# Fitting a nanobody to a DUF6894 domain

A surface that mixes oily and charged side chains poses a chemical problem: a binder must cover the oily ones without stranding the charges away from water. This site, on a DUF6894 domain-containing protein from Alphaproteobacteria, spreads that mixture over helix, strand and loop.

Target: MPHFYFHIFNDQDTIDREGLELPDFAAARKTAVSEARILAGESIRRGHLNLGHRIDIEDDAGKITPVAFRDAFTIEG

Starting nanobody: QVQLQESGGGLVQAGGSLRLSCAASGNIFGISITGWYRQAPGKEREFVAGIFLRITYYADSVKGRFTISRDNAKNTVYLQMNSLKPEDTAVYYCAAEDPFTDEYYWGQGTQVTVSS

The predicted pose of the binder on its target:
């Protein structure tokens, strides 16, 4: 089963050294979206939101795919 | 259907410690968004702590005193509560969300009472 790492780049950089086995990249992207939504929700509870923050998905080959917070949810107003 | 069961609540004096456990009937916690919530009488349910993968996050009122952790082998999430205060008195609930199905699971709650 493929192994993916989820690096967090917000007000602090958090490098994932453990990773998680997931069936494919689609599952990894859903995971990163869920992380981004958690972190964005935490930030909103403190009164701010930086849509340029991101989660970088790293696969076994070292390929990096970023998921920006702006891409994890919709904003309506 | 995943079922969640909290345990470890009880009566403790201020300054004391308790460890809550949330056991799942299915193998969910490795990929779930899991959290602890609490509800004091007459108040709305509020977030306490959450864990997803390696991310842990806390309400400001408990940061530095409470620690959430996960044991995937036991399919269990823990809340270590140190330096307890009377204002921590509440029913504590475990909740988990499957990020692939958006299904949400709640436990029945465990009472924590902190006396002066």

All structures and binding effects here are inferred by computation, not observed. Numbering is sequential along each chain. Edited residues always belong to the binder, and each mutant is compared with the parent, the best design so far.

## Tyr57His

Tyr57 sits in CDR2, the second binding loop, and the starting design has no reliable placement on the target. Hypothetically, would histidine here make predicted binding worse or better?

Result: Worse. The mutant is also unplaced, so contacts offer no explanation.

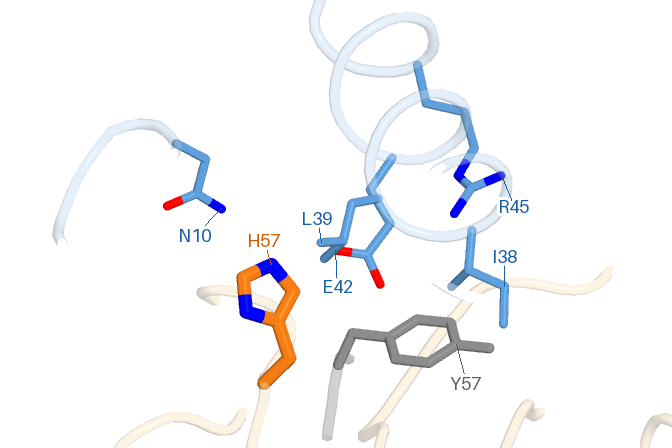
Tyr57His near target Ile38, Leu39 and Glu42, with the old side chain gray, the new one orange and target residues blue. Here and below, any dashes link polar atoms that lie close in one sampled model; the text follows the consensus of the predictions, so the two can differ.

## Arg54Tyr and Tyr58His

Neither CDR2 residue has a known partner. Would this mutant be expected to outcompete the parent?

Result: No, plausibly it would lose. A positive charge is gone, but without a dependable pose the cause is unclear.

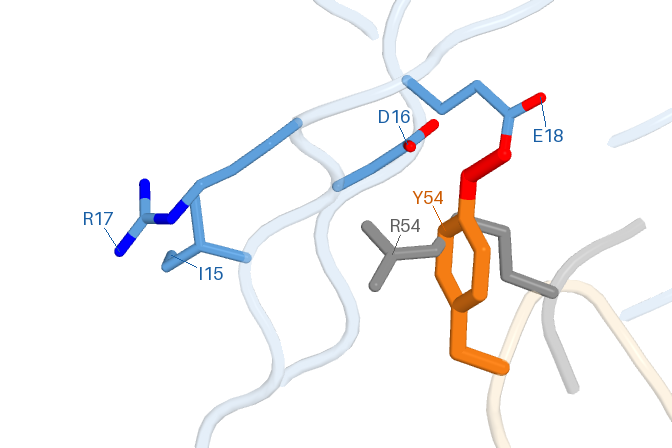
Arg54Tyr beside target Ile15, Asp16, Arg17 and Glu18.

## Leu53Phe and Tyr57Arg

These CDR2 residues also lack established contacts. With both edits, would the modelled complex be more or less stable?

Result: Less stable. The pose stays uncertain, and neither edit can be singled out.

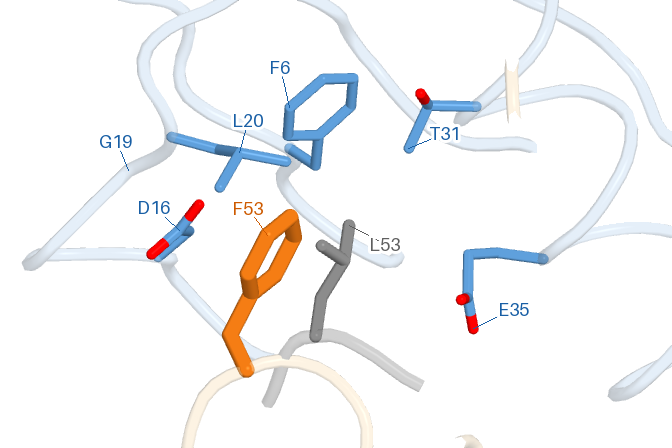
Leu53Phe near target Phe6, Asp16, Leu20 and Glu35.

## Phe52Leu

This edit removes a CDR2 ring whose partners are unknown. Is the mutant a stronger predicted binder?

Result: No, weaker. The ring may matter, though no trustworthy structure shows how.

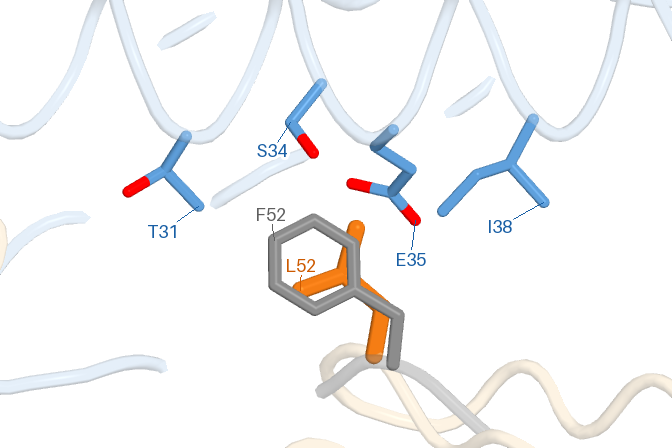
Phe52Leu near target Thr31, Ser34, Glu35 and Ile38.

## Arg54Lys and Ile55Asn

Still without defined contacts, CDR2 gets a shorter positive side chain and a polar neighbor. Keep or toss, going by predicted binding?

Result: Toss; it worsens. With placement unresolved, either edit could be responsible.

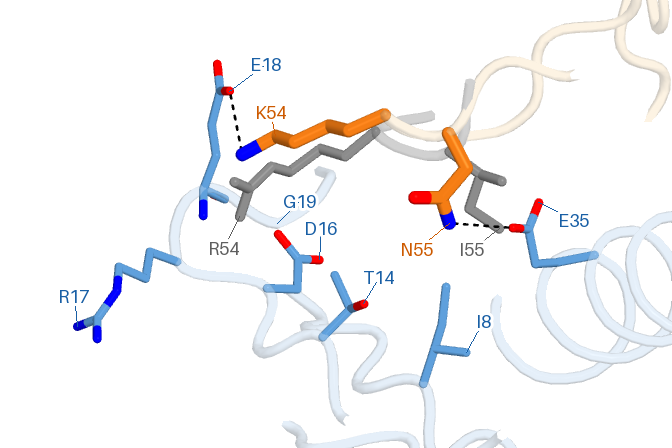
Arg54Lys and Ile55Asn near target Ile8, Asp16, Glu18 and Glu35.

## Tyr57Trp and Asp98Asn

A CDR2 ring grows and CDR3 loses a negative charge, in a parent that remains unplaced. How does predicted binding shift, if at all?

Result: It shifts far upward, and this mutant becomes the parent. Trp57 lies against target Ile38 and Glu42, while Asn98 finds no lasting partner. The broad ring may anchor the helix, and shedding a charge may ease approach to an acidic site; their shares cannot be separated.

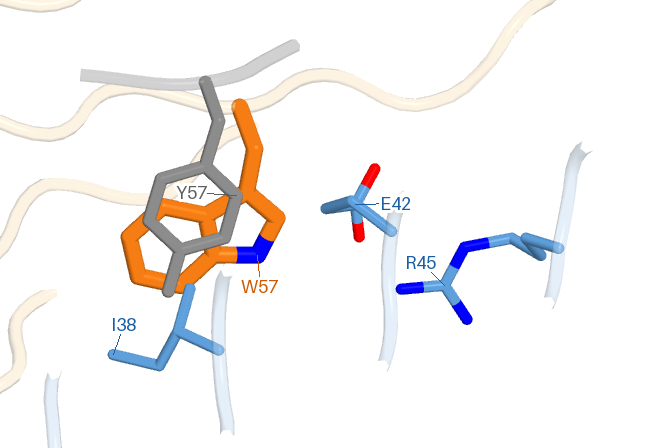
Tyr57Trp with target Ile38, Glu42 and Arg45.

## Pro99Val

Pro99, in CDR3, only grazes target Lys30 and Ser34. Would valine make modelled binding worse or better?

Result: Better, and the edit carries forward. Val99 makes a backbone hydrogen bond with target Lys30, and binder Arg54 gains one to the backbone of target Phe6. Releasing proline's rigid ring probably lets the loop settle.

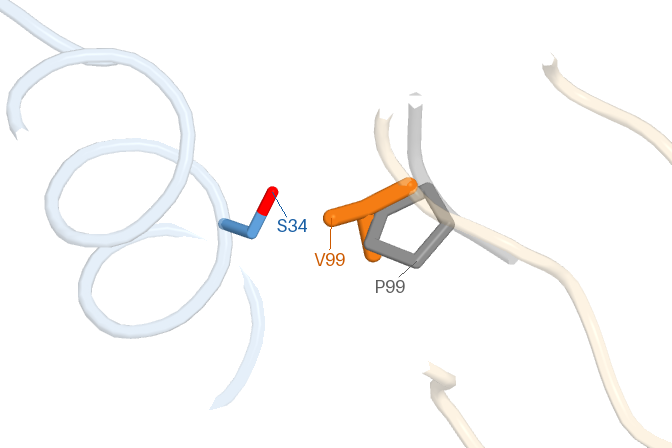
Pro99Val beside target Ser34.

## Trp57Ile and Val99Phe

Trp57 covers target Ile38 and Glu42, and Val99 hydrogen-bonds to target Lys30. Would this mutant be expected to outcompete the parent?

Result: No, plausibly it would lose by far. The model no longer places the binder reliably. Shrinking one contact residue and enlarging the other could each spoil the fit.

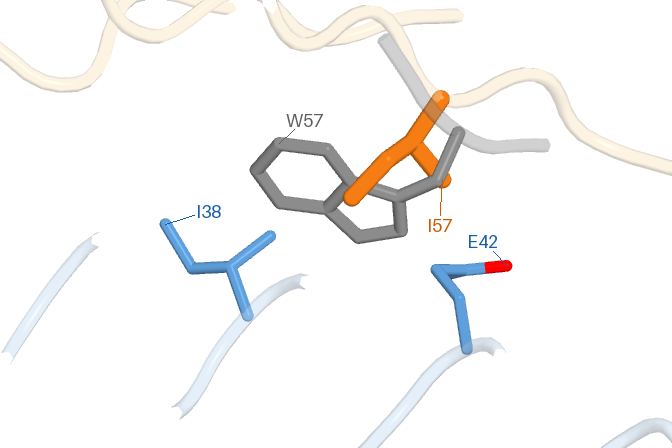
Trp57Ile with target Ile38 and Glu42.

## Phe52Glu

Phe52 now rests on target Ser34, Glu35 and Ile38. With glutamate here, would the modelled complex be more or less stable?

Result: Much less stable, with no dependable pose. Losing the ring probably uncovers the helix, and a negative charge beside target Glu35 may add repulsion.

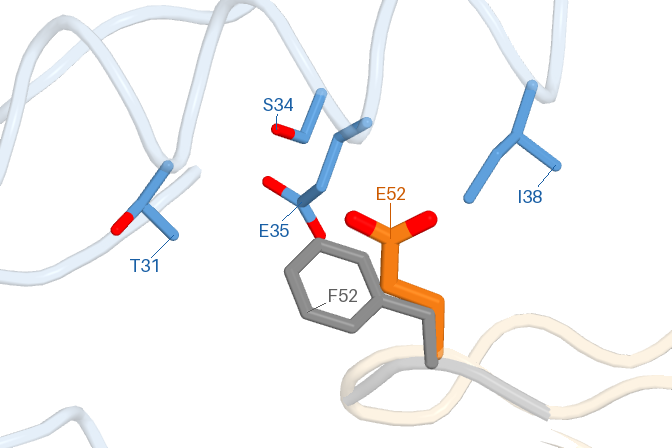
Phe52Glu, laid onto the parent's pose, with target Thr31, Ser34, Glu35 and Ile38.

## Ile33Pro and Trp57Leu

Ile33, in CDR1, touches target Ile38, while Trp57 touches both that residue and Glu42. Is this mutant a stronger predicted binder?

Result: No, far weaker. Both replacements keep those partners. Binder Ile31, Leu53 and Arg54 gain contacts, but Arg54 loses its hydrogen bond and Ile55 leaves target Ile8. Smaller side chains may reach the same partners while fitting them less closely.

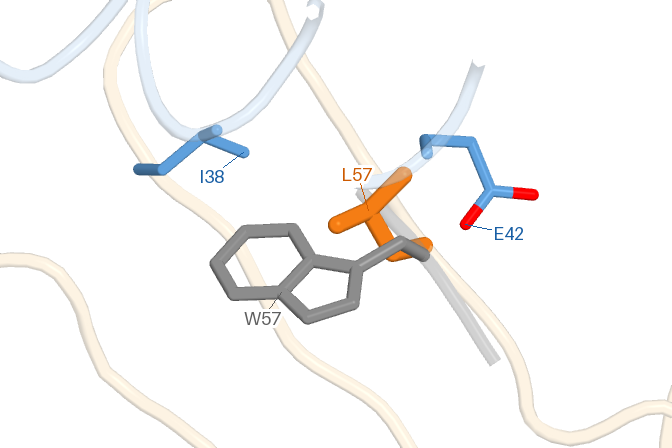
Trp57Leu with target Ile38 and Glu42.

## Val99Phe

Val99, with its backbone bond to target Lys30, now changes alone. Keep or toss, going by predicted binding?

Result: Toss; it worsens greatly. Phe99 contacts target Lys30, Thr31 and Ser34, and binder Ile31 reaches target Leu20, but the hydrogen bond disappears. The ring is probably too bulky here, and could alone explain the setback when paired with Trp57Ile.

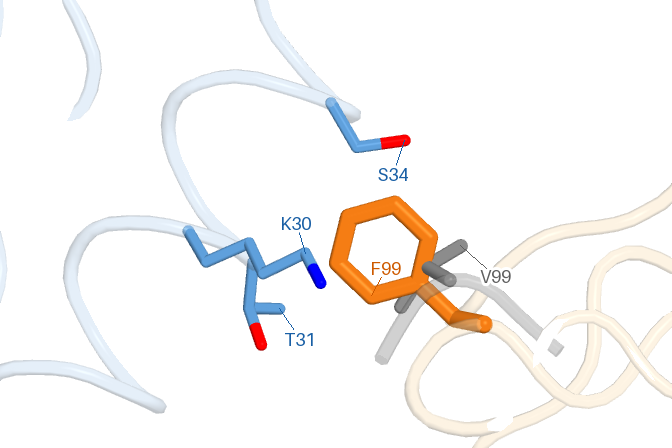
Val99Phe with target Lys30, Thr31 and Ser34.

## Ile33Tyr and Trp57Phe

Ile33 and Trp57 share target Ile38, and Trp57 extends to Glu42. How does predicted binding shift, if at all?

Result: It shifts far downward, and the pose becomes uncertain. Tyrosine may crowd the helix, or phenylalanine may cover too little of it.

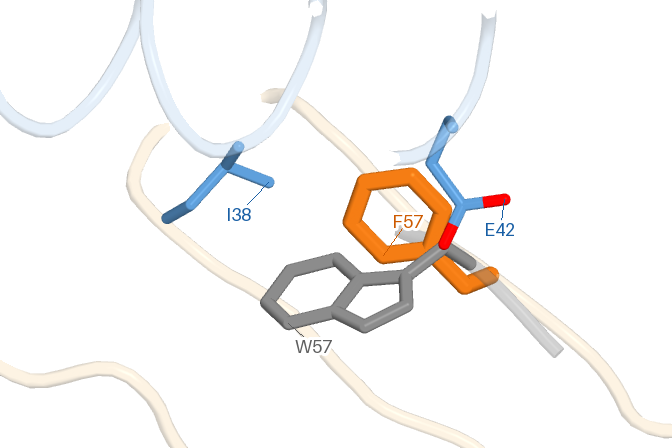
Trp57Phe with target Ile38 and Glu42.

## Phe52Ile

This edit keeps an oily side chain where Phe52 meets target Ser34, Glu35 and Ile38. Would it make predicted binding worse or better?

Result: Far worse, leaving no credible placement. Since leucine and glutamate also fall short, the flat ring itself seems to matter.

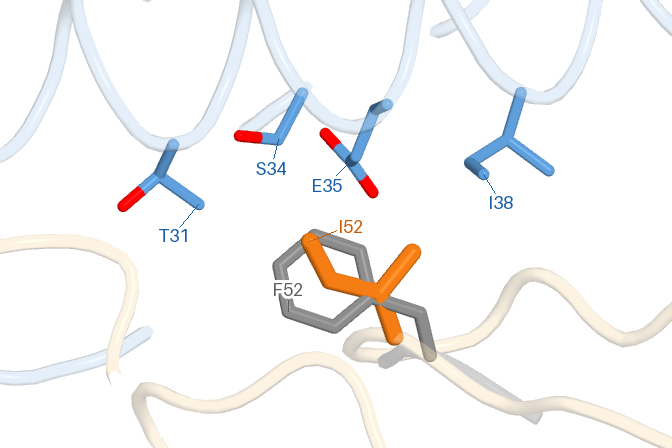
Phe52Ile with target Thr31, Ser34, Glu35 and Ile38.

## Arg54Trp

Arg54 hydrogen-bonds to the backbone of target Phe6, touches Asp16 and forms a salt bridge with Glu35. Would tryptophan here be expected to outcompete the parent?

Result: No, plausibly it would lose. Trp54 lies against target Phe6, Ile8 and Asp16 but makes neither polar link. Extra packing apparently cannot replace a positive charge among acidic residues.

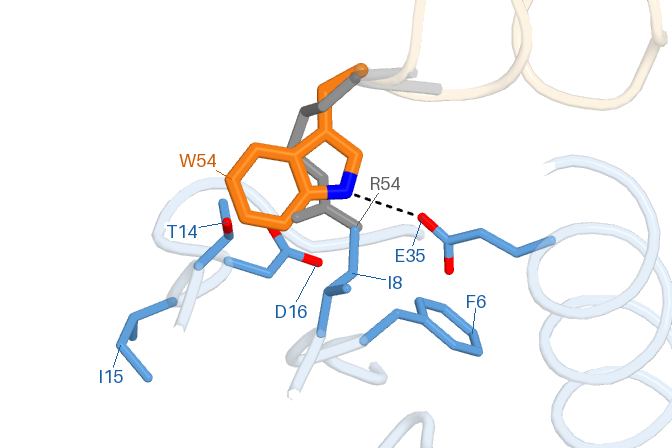
Arg54Trp with target Phe6, Ile8, Asp16 and Glu35.

## Phe52Ile and Tyr58Glu

Phe52 sits on target Ser34, Glu35 and Ile38, whereas Tyr58 just brushes target Glu42 and Arg45. With both edits, would the modelled complex be more or less stable?

Result: Much less stable, with placement again unclear. Phe52Ile does comparable harm alone, and Tyr58Glu does not rescue it.

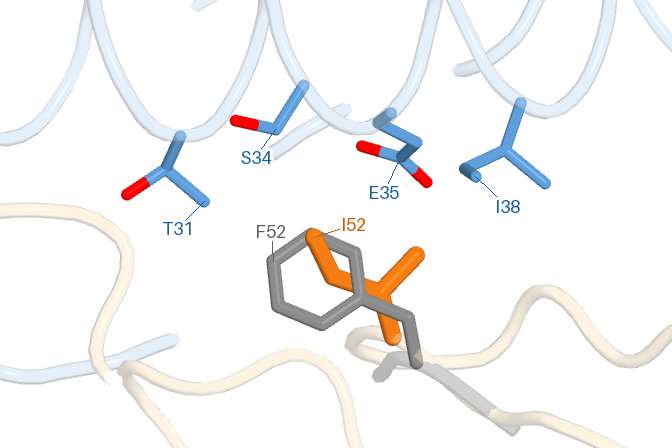
Phe52Ile among target Thr31, Ser34, Glu35 and Ile38.

## Ile33Pro and Trp57Tyr

Ile33 meets target Ile38, and Trp57, which spans Ile38 and Glu42, reverts to tyrosine. Is this mutant a stronger predicted binder?

Result: No, far weaker. Those contacts persist, and Tyr57 adds target Leu39 and a hydrogen bond to Glu35. CDR2 rearranges, with binder Arg54 trading its hydrogen bond to target Phe6 for a salt bridge with Glu18. The contacts do not explain so large a drop; proline might distort CDR1, or tryptophan may be missed.

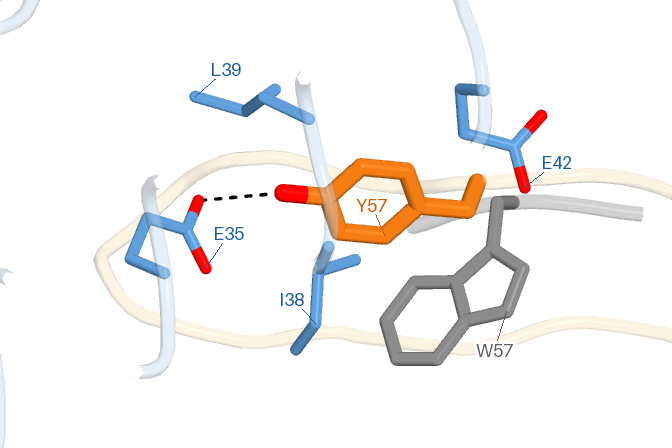
Trp57Tyr with target Glu35, Ile38, Leu39 and Glu42.

## Leu53Arg and Phe100Leu

Leu53 rests against target Glu35, and Phe100, in CDR3, against target Leu22, Ala27 and Lys30. Keep or toss, going by predicted binding?

Result: Keep; it improves, giving a new parent. Arg53 forms salt bridges with target Asp16 and Glu35. Leu100 leaves Leu22, stays on Ala27 and Lys30, and takes over the backbone bond to Lys30 from binder Val99, which now leans on target Ser34. Charge pairing and a reseated CDR3 could both contribute.

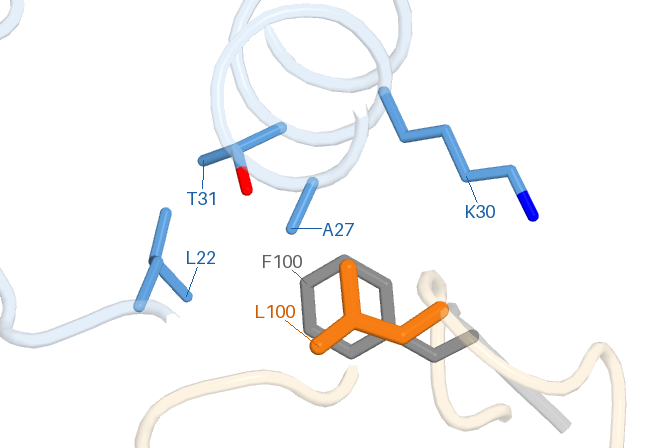
Phe100Leu with target Leu22, Ala27, Lys30 and Thr31.

## Gly30Thr and Ile33Val

In CDR1, Gly30 skims target Leu20 and Ile33 contacts target Ile38. How does predicted binding shift, if at all?

Result: It hardly shifts, so the parent stays. Thr30 still only skims Leu20, and Val33 still reaches Ile38, suggesting that both edits are tolerated.

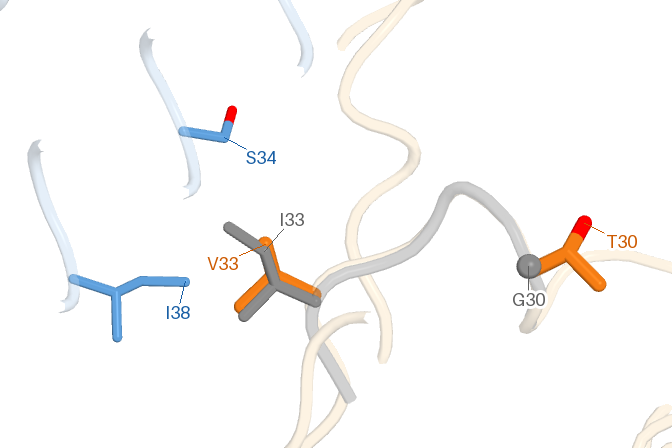
Ile33Val and Gly30Thr, with target Ser34 and Ile38.

## Gly30Ile and Arg54Lys

Gly30 scarcely reaches target Leu20, while Arg54 engages target Asp16, Glu35 and the Phe6 backbone. Would these edits make predicted binding worse or better?

Result: Better, and both are kept. Ile30 settles against Leu20, and Lys54 exchanges arginine's contacts for a salt bridge with Asp16. Added oily contact and a preserved positive charge offer a likely explanation, though neither edit is tested alone.

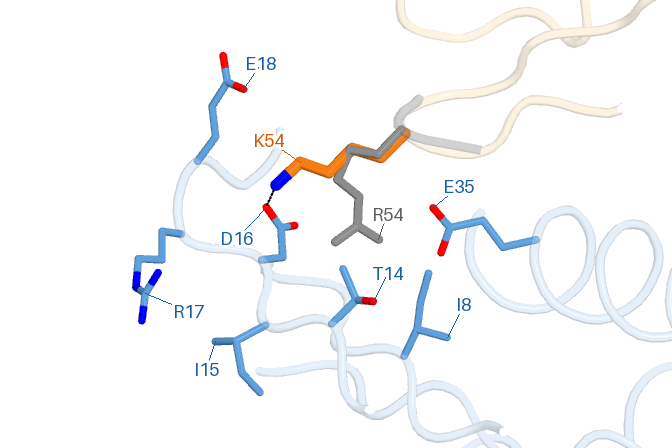
Arg54Lys with target Ile8, Asp16, Glu18 and Glu35.

## What this target wants

That last mutant is the best overall, with a confidently modelled interface and far better predicted binding than the start. It carries Gly30Ile, Leu53Arg, Arg54Lys, Tyr57Trp, Asp98Asn, Pro99Val and Phe100Leu.

Final nanobody: QVQLQESGGGLVQAGGSLRLSCAASGNIFIISITGWYRQAPGKEREFVAGIFRKITWYADSVKGRFTISRDNAKNTVYLQMNSLKPEDTAVYYCAAENVLTDEYYWGQGTQVTVSS

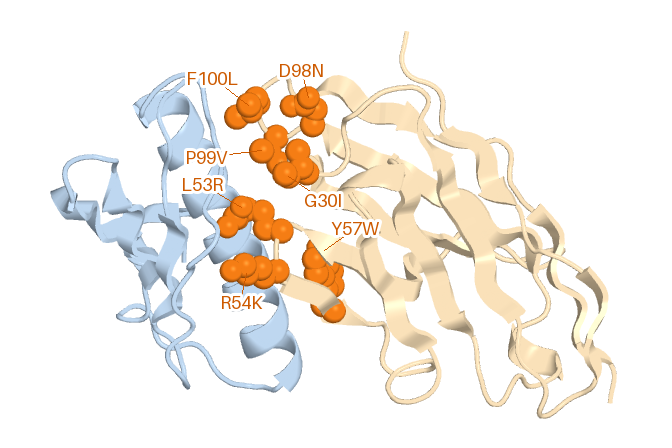
The final complex, with the target pale blue, the binder pale orange and side chains that differ from the start as orange spheres.

The predictions favor aromatic rings against the target helix: binder Phe52 over Thr31, Ser34, Glu35 and Ile38, and binder Trp57 over Ile38 and Glu42. They favor positive side chains facing the acidic patch, with Arg53 and Lys54 pairing with target Asp16, and Arg53 also with Glu35.

Aliphatic binder residues complete the modelled interface: Ile30 on target Leu20, Ile33 on Ile38, Ile55 on Ile8, Glu35 and Leu39, Val99 on Ser34, and Leu100 on Ala27 and Lys30, with a backbone bond to the latter. Framework Lys63 remains close to target Arg46, a possible repulsion left untested.

The predictions argue against removing the ring at binder position 52, losing the charge at 54, or placing proline or a bulky ring at 99. Shrinking Trp57 and putting proline or tyrosine at 33 also look risky, though that evidence comes only from paired edits.